# Designing a minibinder against an Achromobacter head-tail adaptor protein

The starting design was a helical minibinder of 73 residues, and its target was a head-tail adaptor protein from Achromobacter, possibly just one domain of it. All structures and outcomes here were computed by a predictive model, not measured.

Target sequence: MLAYRLRHRVAIEELSTVRGSDGRVETWQALALDSDTVFDSVPAEVLTGPGREVIASGAPQESGVARVAIRWFPISDERLGRCRIVWNGRAYRIESVETDRTARQEWRFRAVADKGRGV

Starting binder: NPEVEAALARLSGSTLRRRYARFGSLEGILRAHRRFRRLVRRERLEGITMDDFINFLLFLVERSEARRAAAQQ

The two are predicted to dock like this:
Amino acid sequence: MLAYRLRHRVAIEELSTVRGSDGRVETWQALALDSDTVFDSVPAEVLTGPGREVIASGAPQESGVARVAIRWFPISDERLGRCRIVWNGRAYRIESVETDRTARQEWRFRAVADKGRGV
Amino acid sequence: NPEVEAALARLSGSTLRRRYARFGSLEGILRAHRRFRRLVRRERLEGITMDDFINFLLFLVERSEARRAAAQQ
Repeated sequence: MLAYRLRHRVAIEELSTVRGSDGRVETWQALALDSDTVFDSVPAEVLTGPGREVIASGAPQESGVARVAIRWFPISDERLGRCRIVWNGRAYRIESVETDRTARQEWRFRAVADKGRGV
Repeated sequence: NPEVEAALARLSGSTLRRRYARFGSLEGILRAHRRFRRLVRRERLEGITMDDFINFLLFLVERSEARRAAAQQ
């Protein structure tokens, strides 16, 4: 049962390009399918993956990888792949998007945290 | 709409059917179905079934429940 796994809240944001005073400006905005369906706070499963291949070489290794699942909704995987996920104040770049073609119960993402330090 | 009513019958006996009755009327579900069909056309999705509409209804209900829970903190 998917619903009890969706214990976290995420935002899904889409990059939008608008004309600013200095030319084109890219702005992340919450994904909106219509005025009533805005993805600023969506129930989600979030699993942070272990970097088990990290054998101590002394290097920093916080490459936050998250696997995220949400309830399926009607959008193309291409459009979702251009979005990012925001969770706990941290942005994650989406690397893959998939759904089970036979049941379409959930969207599943593999997402990697922005390299920015902590914010 | 007999397609929507058939989909609801396939949910028979589930807590999901009870949750739909709590958050919407038949008219609300029919309106959601029209939204769904419009979105499917706009996104050019293929192979969409009534089960996919039921999943969309689940999305709407779960989002509504999450918003209510946040408001009651």

The binder lay with helices 3 and 4, and the loop between them, against a surface made mostly of target loops. Its Phe36, Leu39, Leu45, Ile48 and Phe56 gathered around the target's Trp72 to Ser76 stretch. Salt bridges surrounded this patch, including binder Arg35 to target Asp34, Glu43 to Arg79 and Asp52 to Arg104.

Each trial made one replacement in the binder and was compared with the incumbent, the best design up to that point.

## 1. Phe36Gly

Phe36Gly made the design far less likely to bind, by the model. The phenylalanine in helix 3 had rested against the target's Trp72 and Pro74, and the variant could not be placed with confidence. Glycine removes the whole side chain and also destabilizes helices, so either effect could have been responsible.

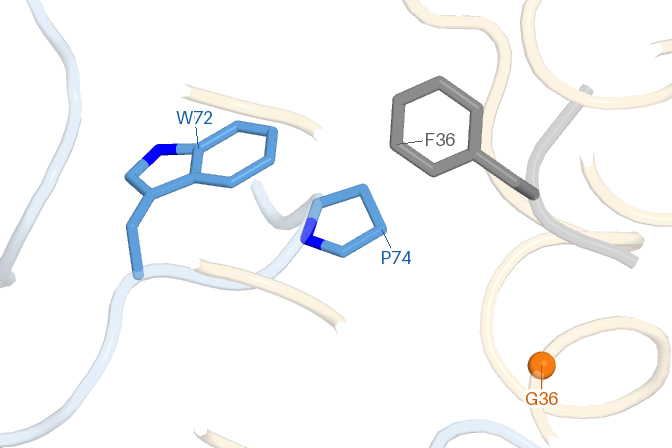
Phe36Gly laid onto the earlier design's pose, with the old side chain in gray, the new residue in orange and target Trp72 and Pro74 in blue. The close-ups each come from a single predicted structure, whose polar contacts are dashed; a bond that most other predictions lack is treated as absent in the text.

## 2. Arg67Tyr

With Arg67Tyr, predicted binding was essentially unchanged, and the incumbent stayed. The arginine, late in helix 4, had formed a salt bridge with target Asp40, whereas tyrosine found no lasting partner. That peripheral charge pair apparently contributed little.

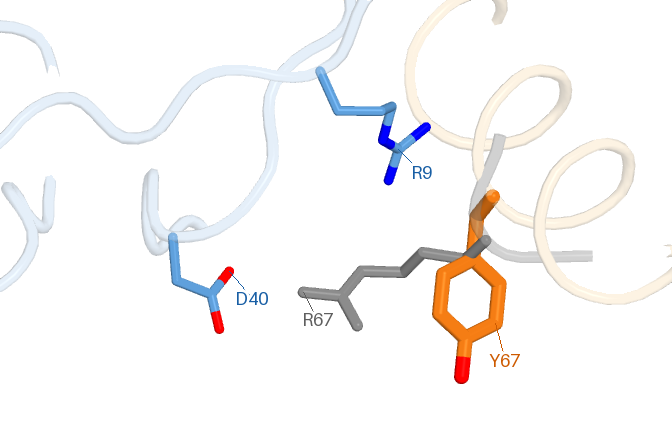
Arg67Tyr with target Arg9 and Asp40.

## 3. Phe59Trp

Phe59Trp came out behind in the prediction. From helix 4, the phenylalanine had nestled among the target's Thr37, Phe39, Arg71 and Phe73. With tryptophan, the model gave no reliable arrangement of the complex. The larger double ring may not have fitted a site already closely filled.

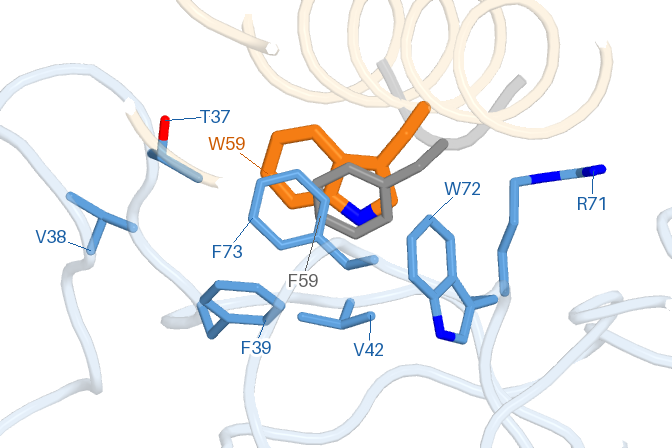
Phe59Trp with target Thr37, Phe39, Arg71, Phe73 and their neighbors.

## 4. Asn55Ile

The modelled interaction got much stronger with Asn55Ile, which became the incumbent. This helix 4 asparagine had hydrogen-bonded to the backbone of target Ala103 and Arg104. Isoleucine instead lay against Trp72 and Gln105. Hydrogen bonds at an interface largely replace ones made with water, so covering the tryptophan with a nonpolar side chain was probably the better bargain.

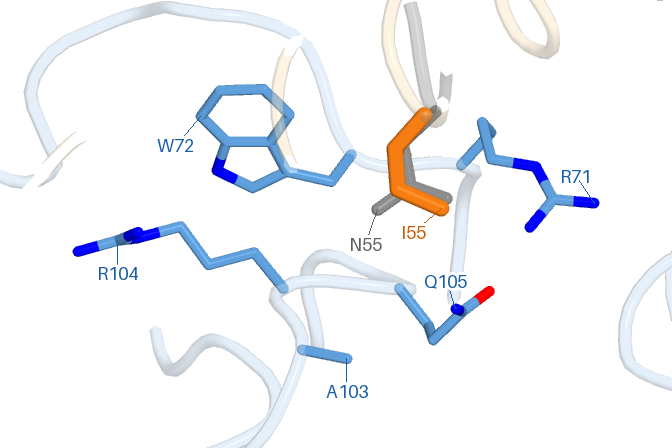
Asn55Ile with target Trp72, Ala103, Arg104 and Gln105.

## 5. Glu62Leu

Glu62Leu was a much poorer predicted binder. The glutamate in helix 4 had paired with target Arg71, and the leucine variant had no dependable docking position. Leucine cannot balance a positive charge, which suggests that this salt bridge mattered far more than the one at position 67.

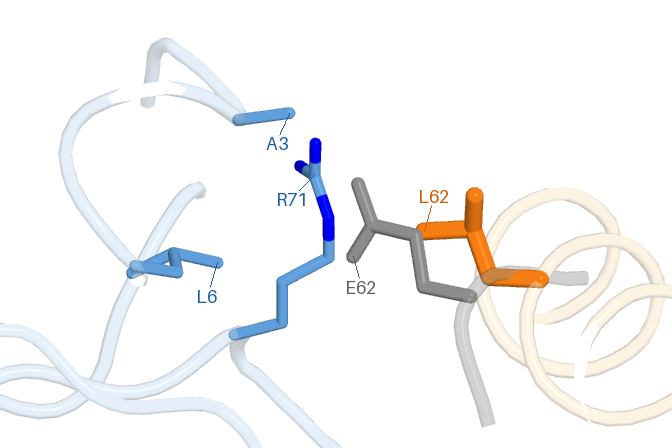
Glu62Leu with target Ala3, Leu6 and Arg71.

## 6. Arg67His

Arg67His left the prediction about level and was not kept. In the incumbent, Arg67 no longer held any consistent contact, and histidine only grazed target Asp40 and Ser41. Like the tyrosine result, this pointed to a tolerant position at the rim.

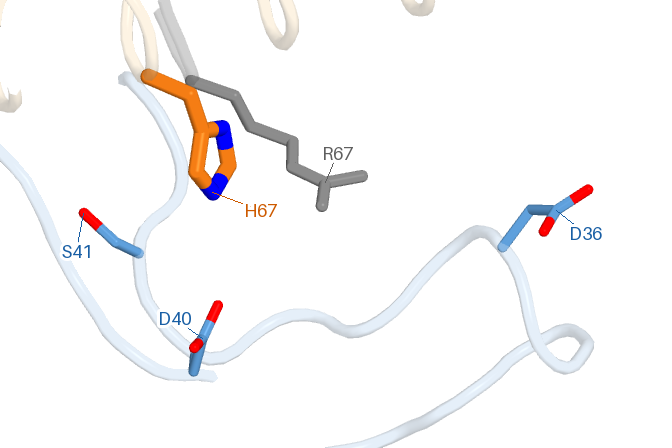
Arg67His with target Asp36, Asp40 and Ser41.

## 7. Ile55Gln

Predicted binding was weaker with Ile55Gln. Glutamine still touched target Gln105 and added a hydrogen bond to Arg71, but it gave up isoleucine's contact with Trp72. Elsewhere, binder Arg63 stopped resting on target Thr37. Both amides tried at position 55 made hydrogen bonds and both trailed isoleucine, supporting the inference that nonpolar contact was worth more here.

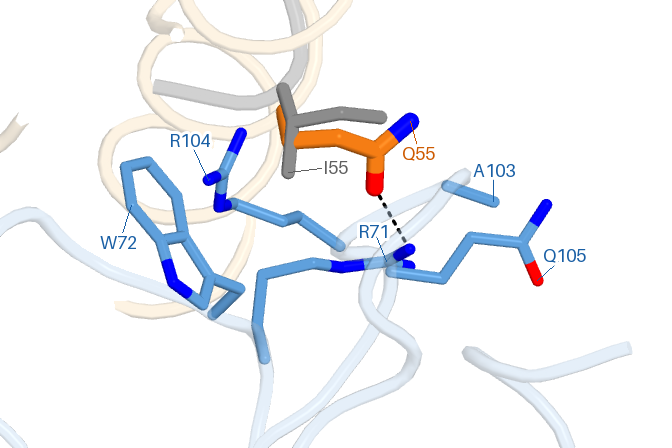
Ile55Gln with target Arg71, Trp72 and Gln105.

## 8. Glu62Asp

Glu62Asp fell far behind in the prediction. Aspartate kept the salt bridge to target Arg71, so charge alone was not enough. Binder Arg19, however, now sat close to that same arginine. Being one carbon shorter, aspartate may have required a shift that brought the two positive charges together.

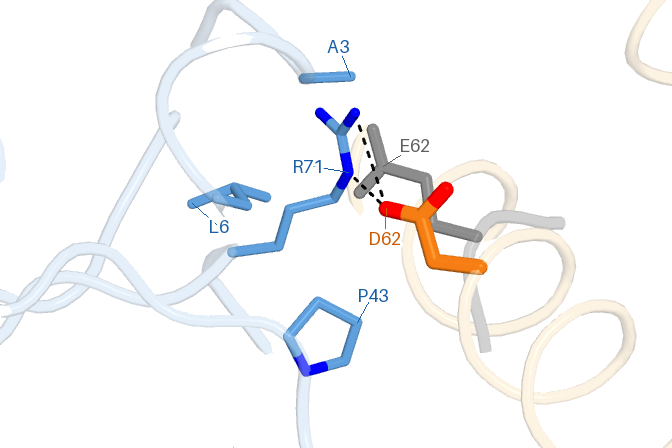
Glu62Asp with target Ala3, Leu6, Pro43 and Arg71.

## 9. Phe56Leu

By the model, Phe56Leu was much less likely to bind. The helix 4 phenylalanine had lain against target Pro74, and the model could not settle on a placement for the variant. Aromatic rings stack well on proline, and leucine, though hydrophobic, probably lacked the necessary size and flat face.

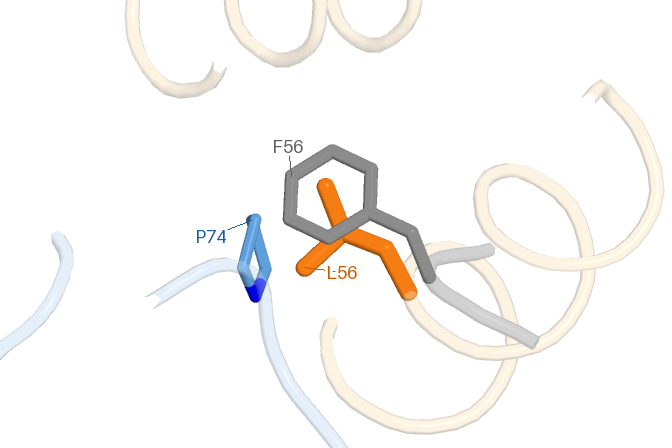
Phe56Leu with target Pro74.

## 10. Leu45Ala

Leu45Ala made the modelled interaction much weaker. From the loop between helices 3 and 4, leucine had covered the target's Pro74, Ile75 and Ser76. Alanine maintained none of these contacts, presumably because a methyl group could not reach that far.

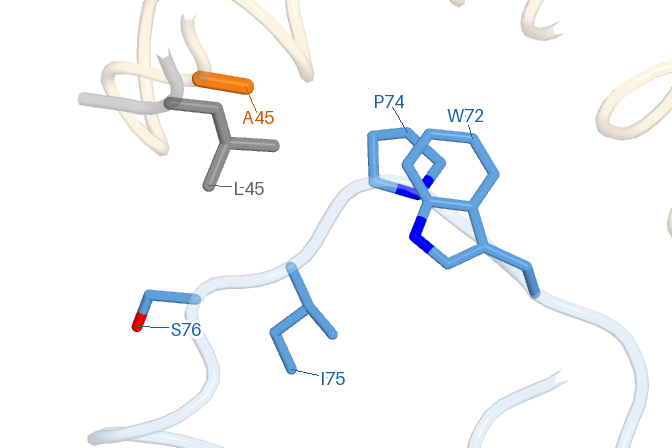
Leu45Ala with target Trp72, Pro74, Ile75 and Ser76.

## 11. Ala66Gly

Ala66Gly was a poorer predicted binder. The alanine in helix 4 had sat against target Pro43, while glycine merely brushed Arg9. The cost could reflect the lost methyl contact, a more flexible helix, or both.

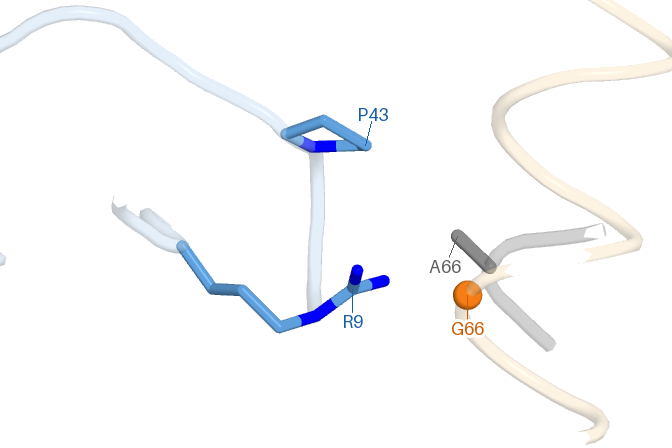
Ala66Gly with target Arg9 and Pro43.

## 12. Arg63Tyr

Arg63Tyr came out ahead in the prediction and joined Ile55 in the incumbent. By this stage the helix 4 arginine touched target Thr37 and hydrogen-bonded to the backbone of Asp36. Tyrosine kept the Thr37 contact, reached Val42 and hydrogen-bonded to the backbone of Val38 instead. Its combination of a nonpolar ring and a polar tip seemed to suit this mix of small side chains and exposed backbone.

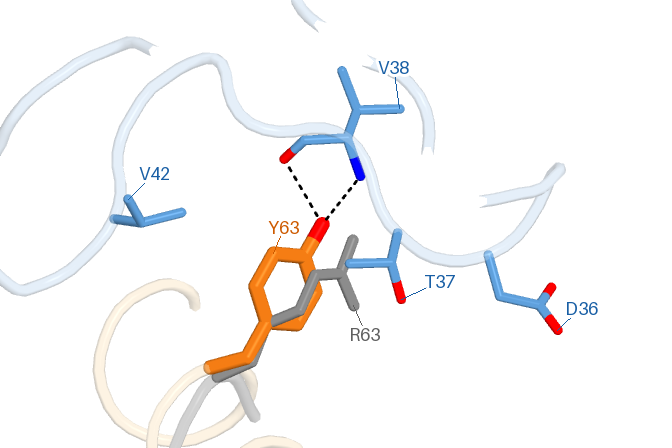
Arg63Tyr with target Asp36, Thr37, Val38 and Val42.

## 13. Glu62Asp with Tyr63 present

Tried on the new incumbent, Glu62Asp gave weaker predicted binding, though the drop was smaller than in trial 8. The salt bridge to target Arg71 again survived. This time no new approach by binder Arg19 appeared, so that repulsion was unlikely to be the whole explanation. Glutamate's longer reach may simply have allowed better geometry.

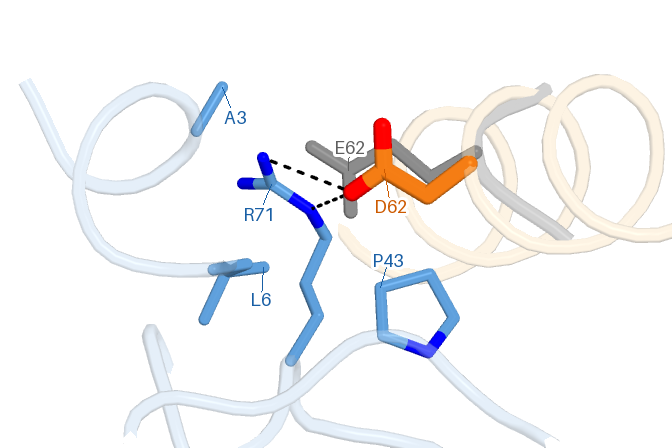
Glu62Asp in the Tyr63 design, with target Ala3, Leu6, Pro43 and Arg71.

## 14. Leu58Met

Leu58Met made no real difference to predicted binding, so leucine stayed. Both side chains leaned from helix 4 onto target Arg71. An arginine's hydrocarbon stem offers some nonpolar surface, which either residue could apparently cover.

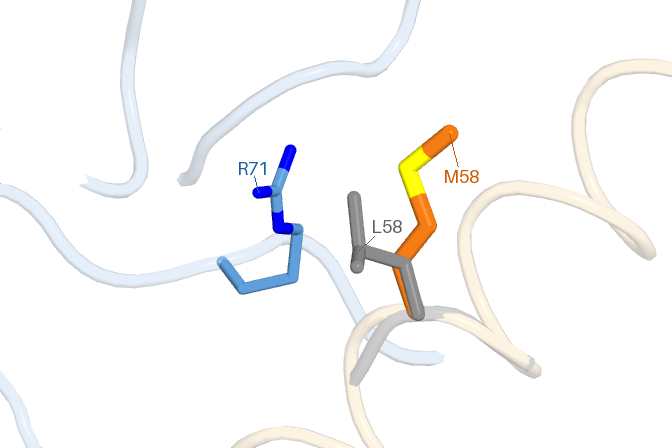
Leu58Met with target Arg71.

## 15. Arg19Ile

With Arg19Ile the design was more likely to bind, by the model, and the replacement was carried forward. Neither residue at this helix 2 position was in regular contact with the target, but binder Phe56 gained contacts with target Leu33 and Phe73. The effect therefore looked indirect. Isoleucine may have adjusted the binder's own packing, or losing a positive charge may have eased the approach to target Arg71; the contacts did not settle which.

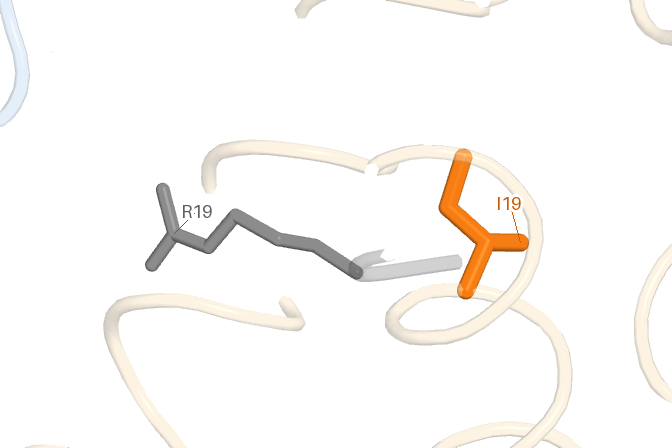
Arg19Ile, with the old binder laid onto the new pose and no target residue near enough to be drawn.

## 16. Leu39Met

The modelled interaction became much weaker with Leu39Met. Methionine in helix 3 touched the same target residues as leucine, Leu33 and Pro74, but binder Phe56 lost its contact with Leu33. The longer, unbranched chain may have disturbed the surrounding cluster, although the contacts only partly explained so large a drop. The swap tolerated at position 58 was costly here.

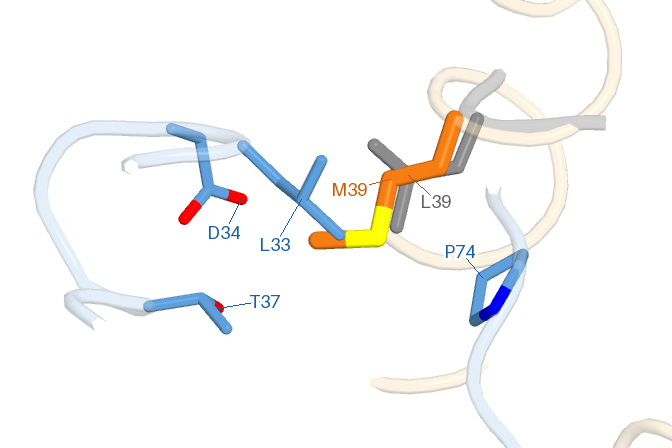
Leu39Met with target Leu33, Asp34, Thr37 and Pro74.

## 17. Ala69Asn

Ala69Asn was neither a better nor a poorer predicted binder, and it was not adopted. Near the end of helix 4, neither residue engaged the target consistently, so there was probably little to gain or lose.

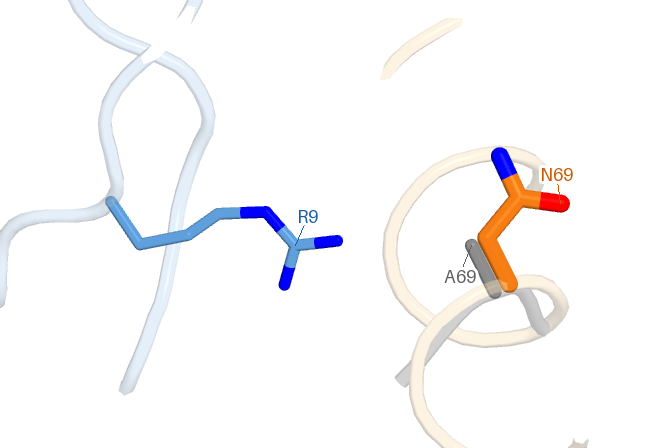
Ala69Asn with target Arg9.

## The resulting design

The best design overall was the one from trial 15, carrying Arg19Ile, Asn55Ile and Arg63Tyr. Its predicted binding was much stronger than that of the starting design, and its interface was modelled with confidence.

Final binder: NPEVEAALARLSGSTLRRIYARFGSLEGILRAHRRFRRLVRRERLEGITMDDFIIFLLFLVEYSEARRAAAQQ

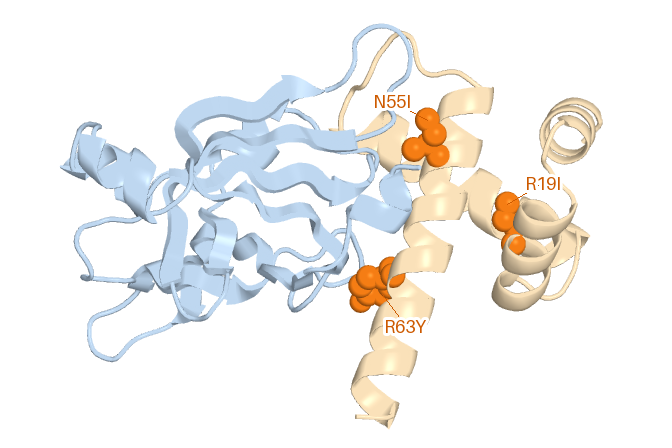
The whole final complex, with the target in pale blue, the binder in pale orange and the side chains that differ from the start as orange spheres.

## What this target wants from a binder

The predictions favor a closely fitted hydrophobic cluster over the target's Leu33 and Trp72 to Ser76. On the binder, that means phenylalanine at 36 and 56, leucine at 39 and 45, and nonpolar isoleucine at 55, against Trp72. Further along helix 4, they favor phenylalanine at 59, a full-length glutamate at 62 for target Arg71, tyrosine at 63 for the Thr37 to Val42 stretch, and alanine at 66 against Pro43. Away from the interface, they prefer isoleucine to arginine at 19.

Binder positions 67 and 69 tolerated the replacements tried, and 58 accepted methionine. The salt bridges from binder Arg35, Glu43 and Asp52 persisted but were never tested.

The predictions argue against shrinking the cluster's side chains, enlarging Phe59, putting an amide at 55, shortening or neutralizing Glu62, and placing glycine at helical contact positions. Even conservative replacements such as Leu39Met and Glu62Asp deserve caution, since they weakened predicted binding while keeping their own contacts.